The starting design is a 65-residue minibinder that lies against its target, a CdiI immunity protein domain-containing protein, mainly through its third helix, with support from its first.

Target sequence: MSIYSNIDKYIDYFSNTNREFCIIVSGYPEYEDELYNFIDEVYKSDLLKKDYRPYLESLEDSEELFNIIGTEEIIEYIDMADFETVKALLTYYVRWHRFDDEAWEWVAETGIFFKLLNRIKEIVG

Starting design: MTKAETMLRKFIKVAEPKNPKLAKEIRDFLENEYLPRLGDLDAADAAFMRFIKDHKKAIRNVLQQ

Modelled complex:
């Protein structure tokens, strides 16, 4: 709900991929408030697909998808992704922070959050 | 142990000699808000992110001393 009413704000935020999304303080990333706000709104929303990994593993092209999901090649894949796949990918990237606390900076810098949000906006109107 | 718990425990150790009030706040959050939510990692993640956002300047200050 609130992520949908704020989607244009977050698209604008992520559109500048040269933005300093975080600074590193004694080995720990400190993210900007707007990025923390974005993540919180995703976690509160119906965009968070709890079974995202089994869903992605069930896709016909799953092996190819997992080969590119950590690379910029995912950008072209997102162009053609349906809504359930977009939700699963968004969930994959926001939860990646559990394993790599700098993951969100990379995801933002490569334009993946920007692309996912634009795709969501295309699909939902 | 989650990476978030590892981080919080390190922040407590760094803060204790420098800002004992902050160390207490982090310890109270860890024990009363974060650990009880570990049965639902999304709820724990959300609580962790809000806490970090709200305290990031104070945490940065003790980390940089």

The binder's third helix runs from the target's Arg95 and Arg98, past Tyr43 and Tyr36, to Glu30 and Val25. Its first helix meets the target's Tyr28 and Phe99. Every structure and binding outcome here is a computational prediction, not a measurement.

## Design 1: positions 48 and 56

Leucine goes in place of Phe48, which grazes the target's His97, and threonine in place of Lys56, which engages the target's Glu30, Tyr31 backbone and Asp33. The binder is predicted to bind far less tightly. No reliable pose emerges; losing the lysine's salt bridge to Asp33 may contribute.

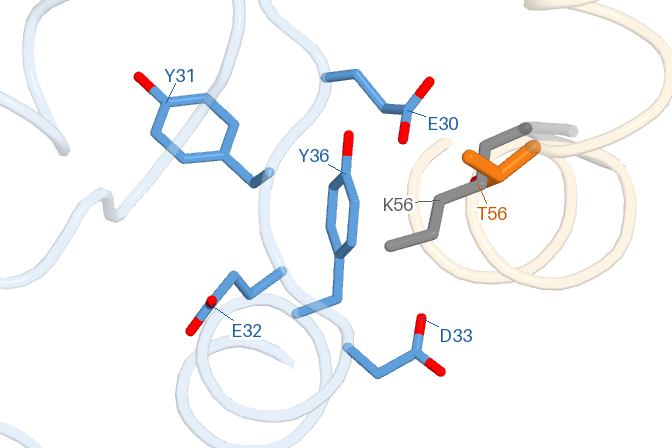
Threonine for Lys56, overlaid on the earlier pose near Glu30, Tyr31 and Asp33, with the old side chain gray, the new orange and target residues blue. In every panel, a dashed line is a polar contact in that particular model; the text counts only contacts that most of the models share.

## Design 2: positions 10 and 63

Tyrosine replaces Lys10, which brushes the target's Tyr28, and asparagine replaces Leu63, which rests on the target's Val25. The predicted hold is much looser. The binder finds no convincing placement, though polar asparagine is plausibly a poor partner for valine.

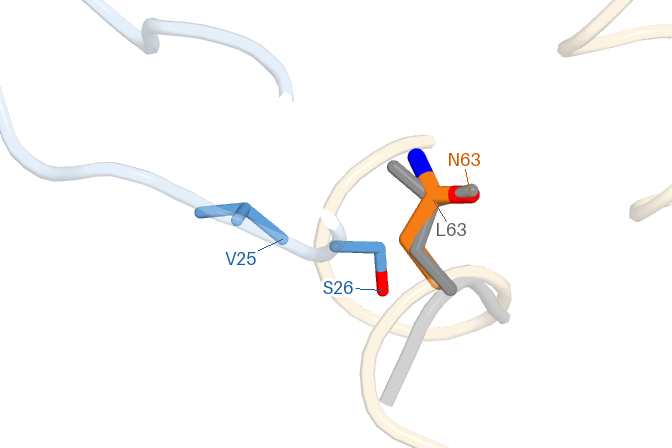
Asparagine for Leu63, beside the target's Val25 and Ser26.

## Design 3: positions 10 and 52

Glutamate takes the place of Lys10, at the edge of the target's Tyr28, and methionine that of Ile52, against the target's Tyr36. Compared with the start, the variant is predicted to bind tighter and becomes the best design so far. Glu10 packs against Tyr28, Met52 keeps Tyr36, and the binder's Lys3 reaches the target's Asp101. Closer packing may explain the gain, but neither replacement is tested alone.

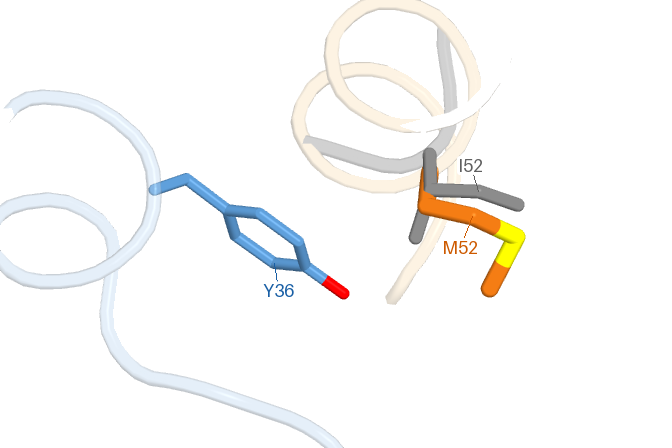
Methionine for Ile52, beside the target's Tyr36.

## Design 4: positions 10 and 41

Lysine returns in place of Glu10, which contacts the target's Tyr28, and glutamate replaces Leu41, which leans on the target's Arg98. Essentially no net effect on binding is predicted, so Glu10 and Leu41 stay. Glu41 adds a salt bridge to Arg98 while Lys10 hardly reaches Tyr28; the effects may cancel, or both may be small.

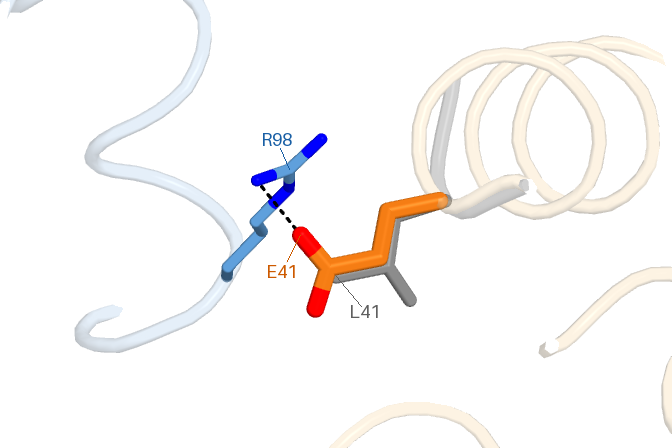
Glutamate for Leu41, beside the target's Arg98.

## Design 5: position 11

Histidine goes in place of Phe11, which lies against the target's Tyr28. The replacement roughly preserves predicted affinity and is not kept. Histidine maintains that contact, suggesting either ring serves, although the binder's Lys3 leaves the target's Asp101.

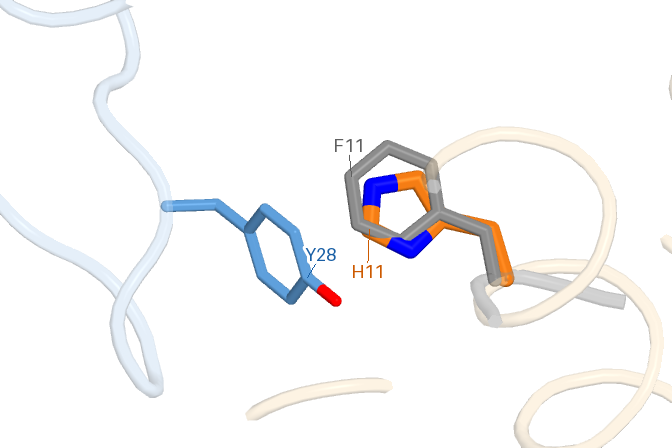
Histidine for Phe11, beside the target's Tyr28.

## Design 6: position 60

Tyrosine replaces Arg60, which touches the target's Val25 and forms a salt bridge with its Glu30. In the model, the binder binds far less tightly. Tyrosine adds contacts with the target's Tyr28 and Pro29, but the bridge disappears, as does packing of the binder's Lys56 on Glu30 and Leu63 on Val25. Charge pairing seems worth more here than added surface.

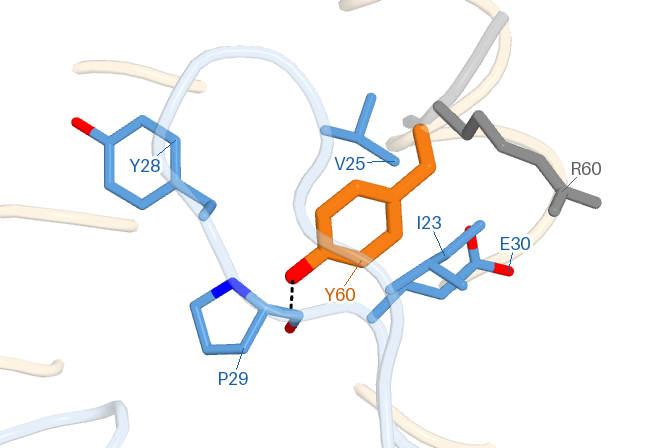
Tyrosine for Arg60, among the target's Val25, Tyr28, Pro29 and Glu30.

## Design 7: position 42

Threonine replaces Asp42, which contacts the target's Tyr43 and pairs with its Arg95 and Arg98. The computed hold is looser. Threonine keeps Tyr43 and hydrogen-bonds to Arg95, but a neutral hydroxyl probably cannot match a carboxylate between two arginines.

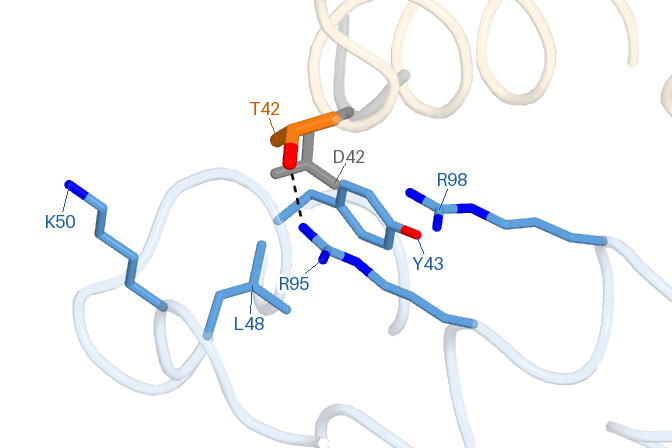
Threonine for Asp42, near the target's Tyr43, Arg95 and Arg98.

## Design 8: position 45

Serine goes in place of Asp45, which hydrogen-bonds to the target's Tyr43 and forms a salt bridge with its Arg98. The variant is predicted to bind much more weakly than the best design so far. Serine still touches Tyr43 but makes neither bond, presumably being too short and uncharged.

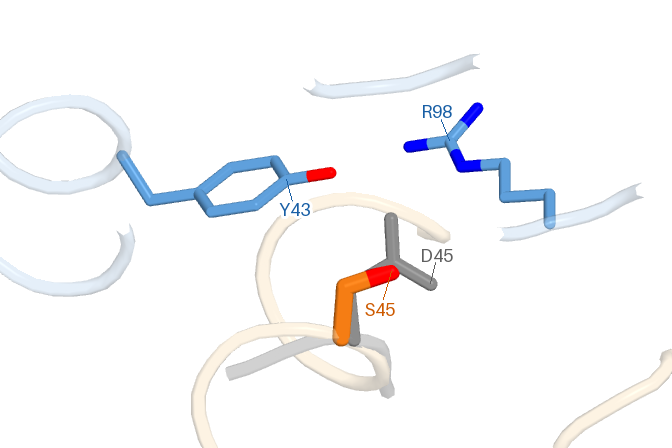
Serine for Asp45, near the target's Tyr43 and Arg98.

## Design 9: positions 4 and 7

Glutamine replaces Ala4, which has no lasting target contact, and arginine replaces Met7, which lies against the target's Tyr28 and Asp101. Enhanced binding is predicted, making this the best design so far. Gln4 hydrogen-bonds to the target's His97. Arg7 keeps Tyr28 and adds a hydrogen bond to the target's Gly27 backbone and a salt bridge to Asp101, while the binder's Met52 also reaches Tyr28. Both replacements seem to supply polar partners, so the credit cannot be divided.

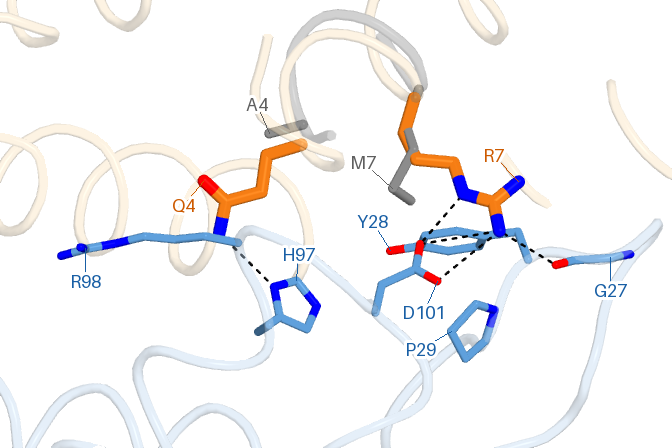
Glutamine for Ala4 and arginine for Met7, near the target's Gly27, Tyr28, His97 and Asp101.

## Design 10: positions 42 and 64

Tryptophan replaces Asp42, partner of the target's Arg95 and Arg98, and tyrosine replaces Gln64, which touches the target's Val25. The pair sharply lowers predicted affinity. Tyr64 keeps Val25, and Trp42 packs against the target's Tyr43, Leu48 and Lys50. Losing the aspartate's salt bridges is a likely cause, as with threonine.

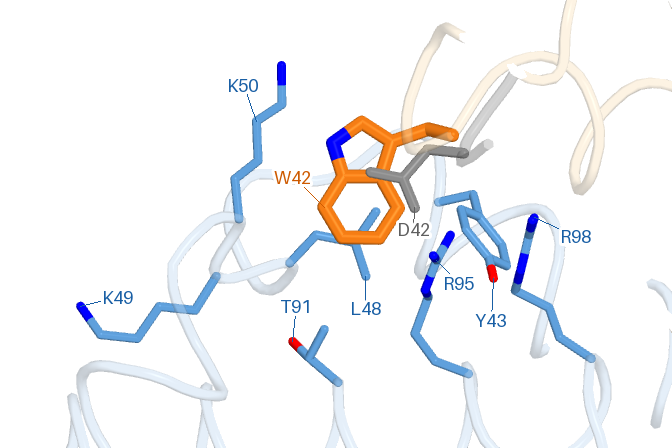
Tryptophan for Asp42, among the target's Tyr43, Leu48, Lys50, Arg95 and Arg98.

## Design 11: positions 3 and 45

Asparagine replaces Lys3, which meets the target's Arg98 backbone, Phe99 and Asp101, and isoleucine replaces Asp45, bonded to the target's Tyr43 and Arg98. The modelled binder holds on far less tightly. Asn3 makes only a hydrogen bond to Asp101, and Ile45 merely packs against Tyr43. The serine result suggests that removing Asp45 could suffice.

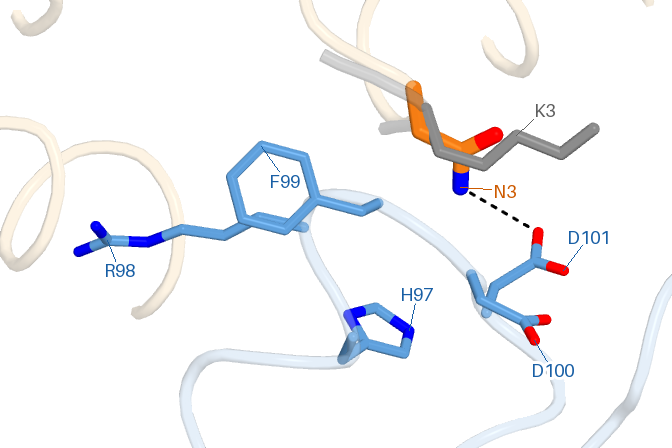
Asparagine for Lys3, near the target's Arg98, Phe99 and Asp101.

## Design 12: positions 53 and 56

Asparagine replaces Lys53, which meets the target's Asp33, Tyr36 and Asn37, and threonine replaces Lys56, which engages the target's Glu30, Tyr31 and Asp33. The predicted grip is much looser. Asn53 only skims Asp33, and Thr56 only Glu30. Both probably lack the reach and charge for this acidic patch.

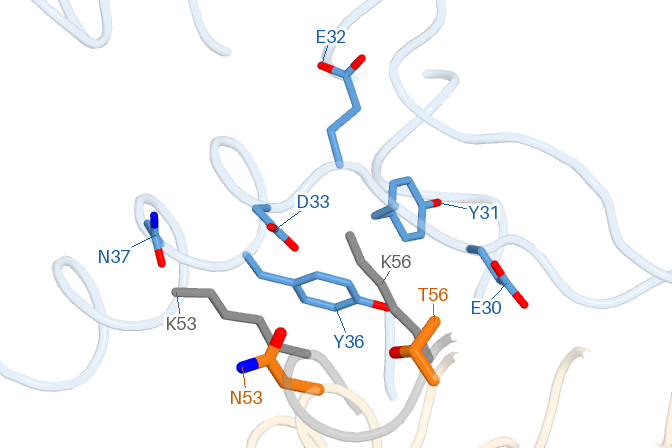
Asparagine for Lys53 and threonine for Lys56, near the target's Glu30, Asp33, Tyr36 and Asn37.

## Design 13: position 64

Glutamate goes in place of Gln64, which rests on the target's Val25. This variant and the best design so far are predicted to bind about equally, so glutamine stays. The contact persists, suggesting that it depends little on charge.

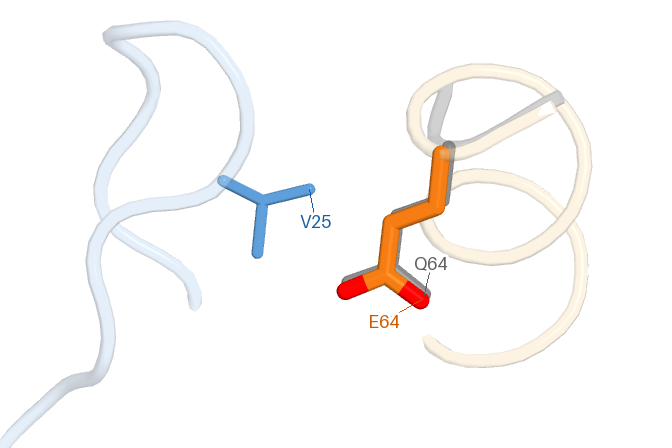
Glutamate for Gln64, beside the target's Val25.

## Design 14: positions 7 and 60

Lysine replaces Arg7, which engages the target's Gly27, Tyr28 and Asp101, and valine replaces Arg60, on the target's Val25 and Glu30. Severe impairment of binding is predicted. Lys7 keeps the polar bonds but loses Tyr28. Val60 keeps the packing but, like tyrosine, loses the Glu30 salt bridge, which may be the larger cost.

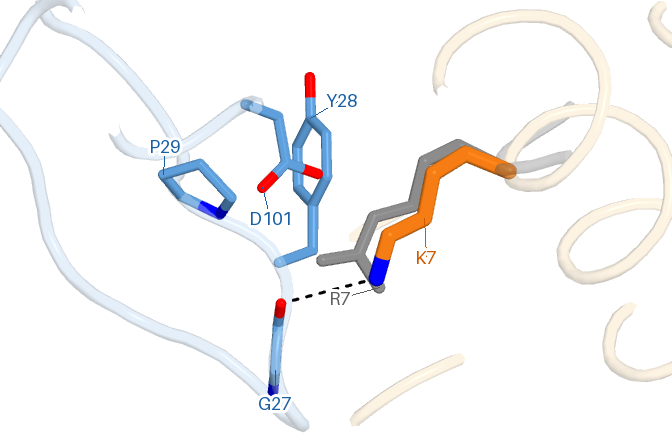
Lysine for Arg7, near the target's Gly27, Tyr28 and Asp101.

## Design 15: positions 42 and 60

Glutamate replaces Asp42, paired with the target's Arg95 and Arg98, and asparagine replaces Arg60, paired with the target's Glu30. Computed affinity falls steeply. No dependable pose remains to explain it. Since position 60 again loses its charge, glutamate's own effect is unknown.

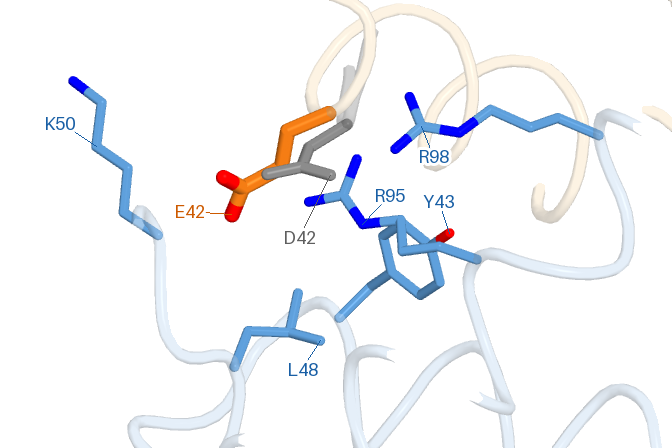
Glutamate for Asp42, near the target's Tyr43, Arg95 and Arg98.

## Design 16: position 53

Arginine goes in place of Lys53, which contacts the target's Asp33 and Tyr36 and hydrogen-bonds to its Asn37. The binder is expected to bind about as tightly, and lysine stays. Arginine loses Asp33 but keeps Tyr36 and Asn37, so either long, basic side chain seems adequate.

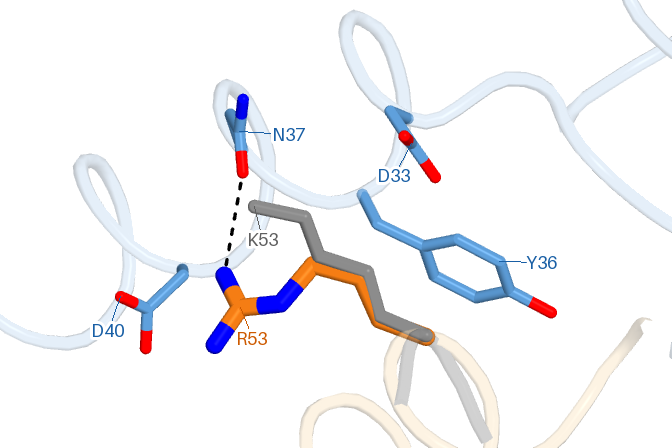
Arginine for Lys53, near the target's Asp33, Tyr36 and Asn37.

## Design 17: positions 4 and 49

Aspartate replaces Gln4, hydrogen-bonded to the target's His97, and lysine replaces Met49, nestled among the target's Tyr36, Ile39, Tyr43 and Trp104. The predicted hold is far looser. The pose becomes uncertain; burying a charge among those largely nonpolar side chains could be costly, though aspartate may also contribute.

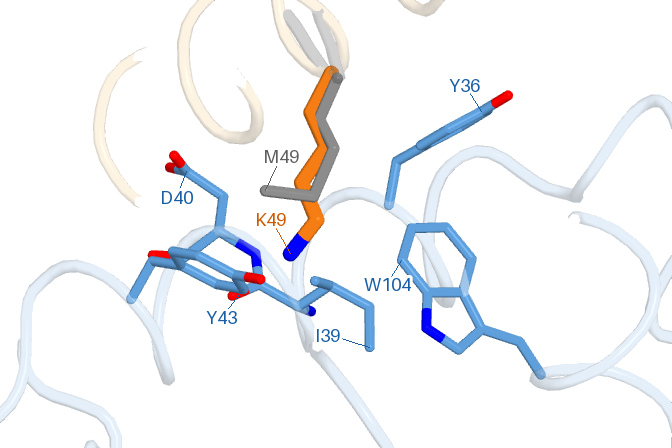
Lysine for Met49, overlaid on the earlier pose among the target's Tyr36, Ile39, Tyr43 and Trp104.

## Design 18: positions 3 and 41

Valine replaces Lys3, which meets the target's Arg98, Phe99 and Asp101, and lysine replaces Leu41, against the same Arg98. The variant is predicted to bind much more weakly than the best design so far. No trustworthy pose results. Lys41 might repel Arg98, which accommodated glutamate, and valine may be too short for Lys3's contacts.

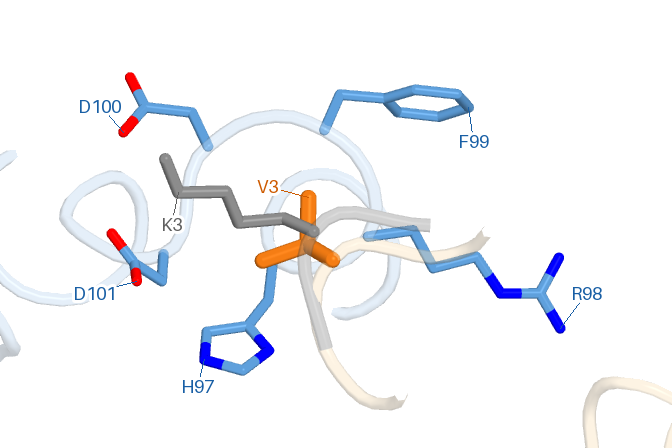
Valine for Lys3, near the target's Arg98, Phe99 and Asp101.

## Design 19: position 49

Valine goes in place of Met49, which contacts the target's Tyr36, Ile39, Tyr43 and Trp104. Tighter binding is predicted, and the replacement is kept. Valine touches just the target's Tyr36 and Asp40. The contacts do not explain the gain, though a compact nonpolar side chain may fit more easily.

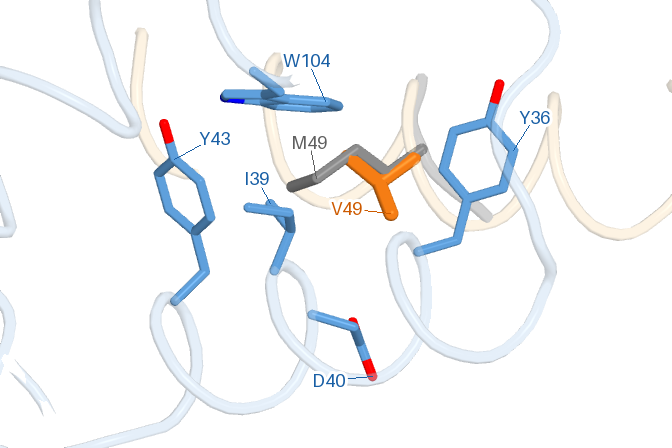
Valine for Met49, near the target's Tyr36, Ile39, Asp40, Tyr43 and Trp104.

## What the target asks of a binder

Design 19 is the best overall, carrying Gln4, Arg7, Glu10, Val49 and Met52. It has a confidently modelled interface and is predicted to bind far better than the start.

Final design: MTKQETRLREFIKVAEPKNPKLAKEIRDFLENEYLPRLGDLDAADAAFVRFMKDHKKAIRNVLQQ

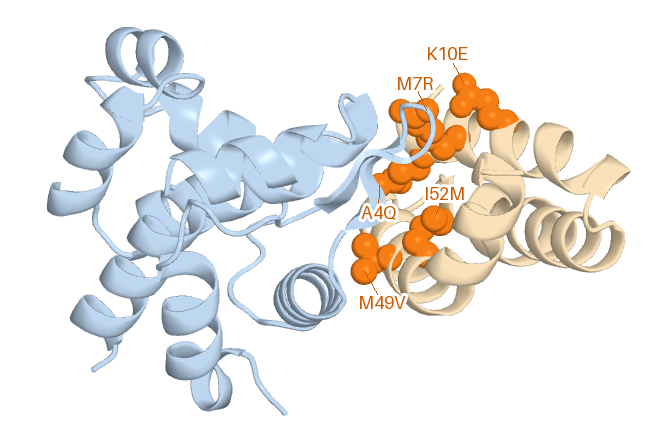
The final complex, with the target pale blue, the binder pale orange and side chains that differ from the start as orange spheres.

The predictions favor matching charges along the binder's third helix: aspartates at 42 and 45 for the target's Arg95, Arg98 and Tyr43, and long basic residues at 53, 56 and 60 for its Asn37, Asp33 and Glu30. Single replacements support this at 42, 45 and 60, while the case for 53 and 56 rests mostly on paired ones.

Between these groups, they favor nonpolar Val49 and Met52 against the target's Tyr36. On the binder's first helix, they favor Gln4 and Arg7 together, reaching the target's His97, Gly27, Tyr28 and Asp101. Binder positions 11 and 64 tolerate similar side chains.

The predictions argue against trading the central salt bridges for bulk or neutral groups and, more tentatively, against lysine at binder positions 41 or 49 or shortening its Lys3.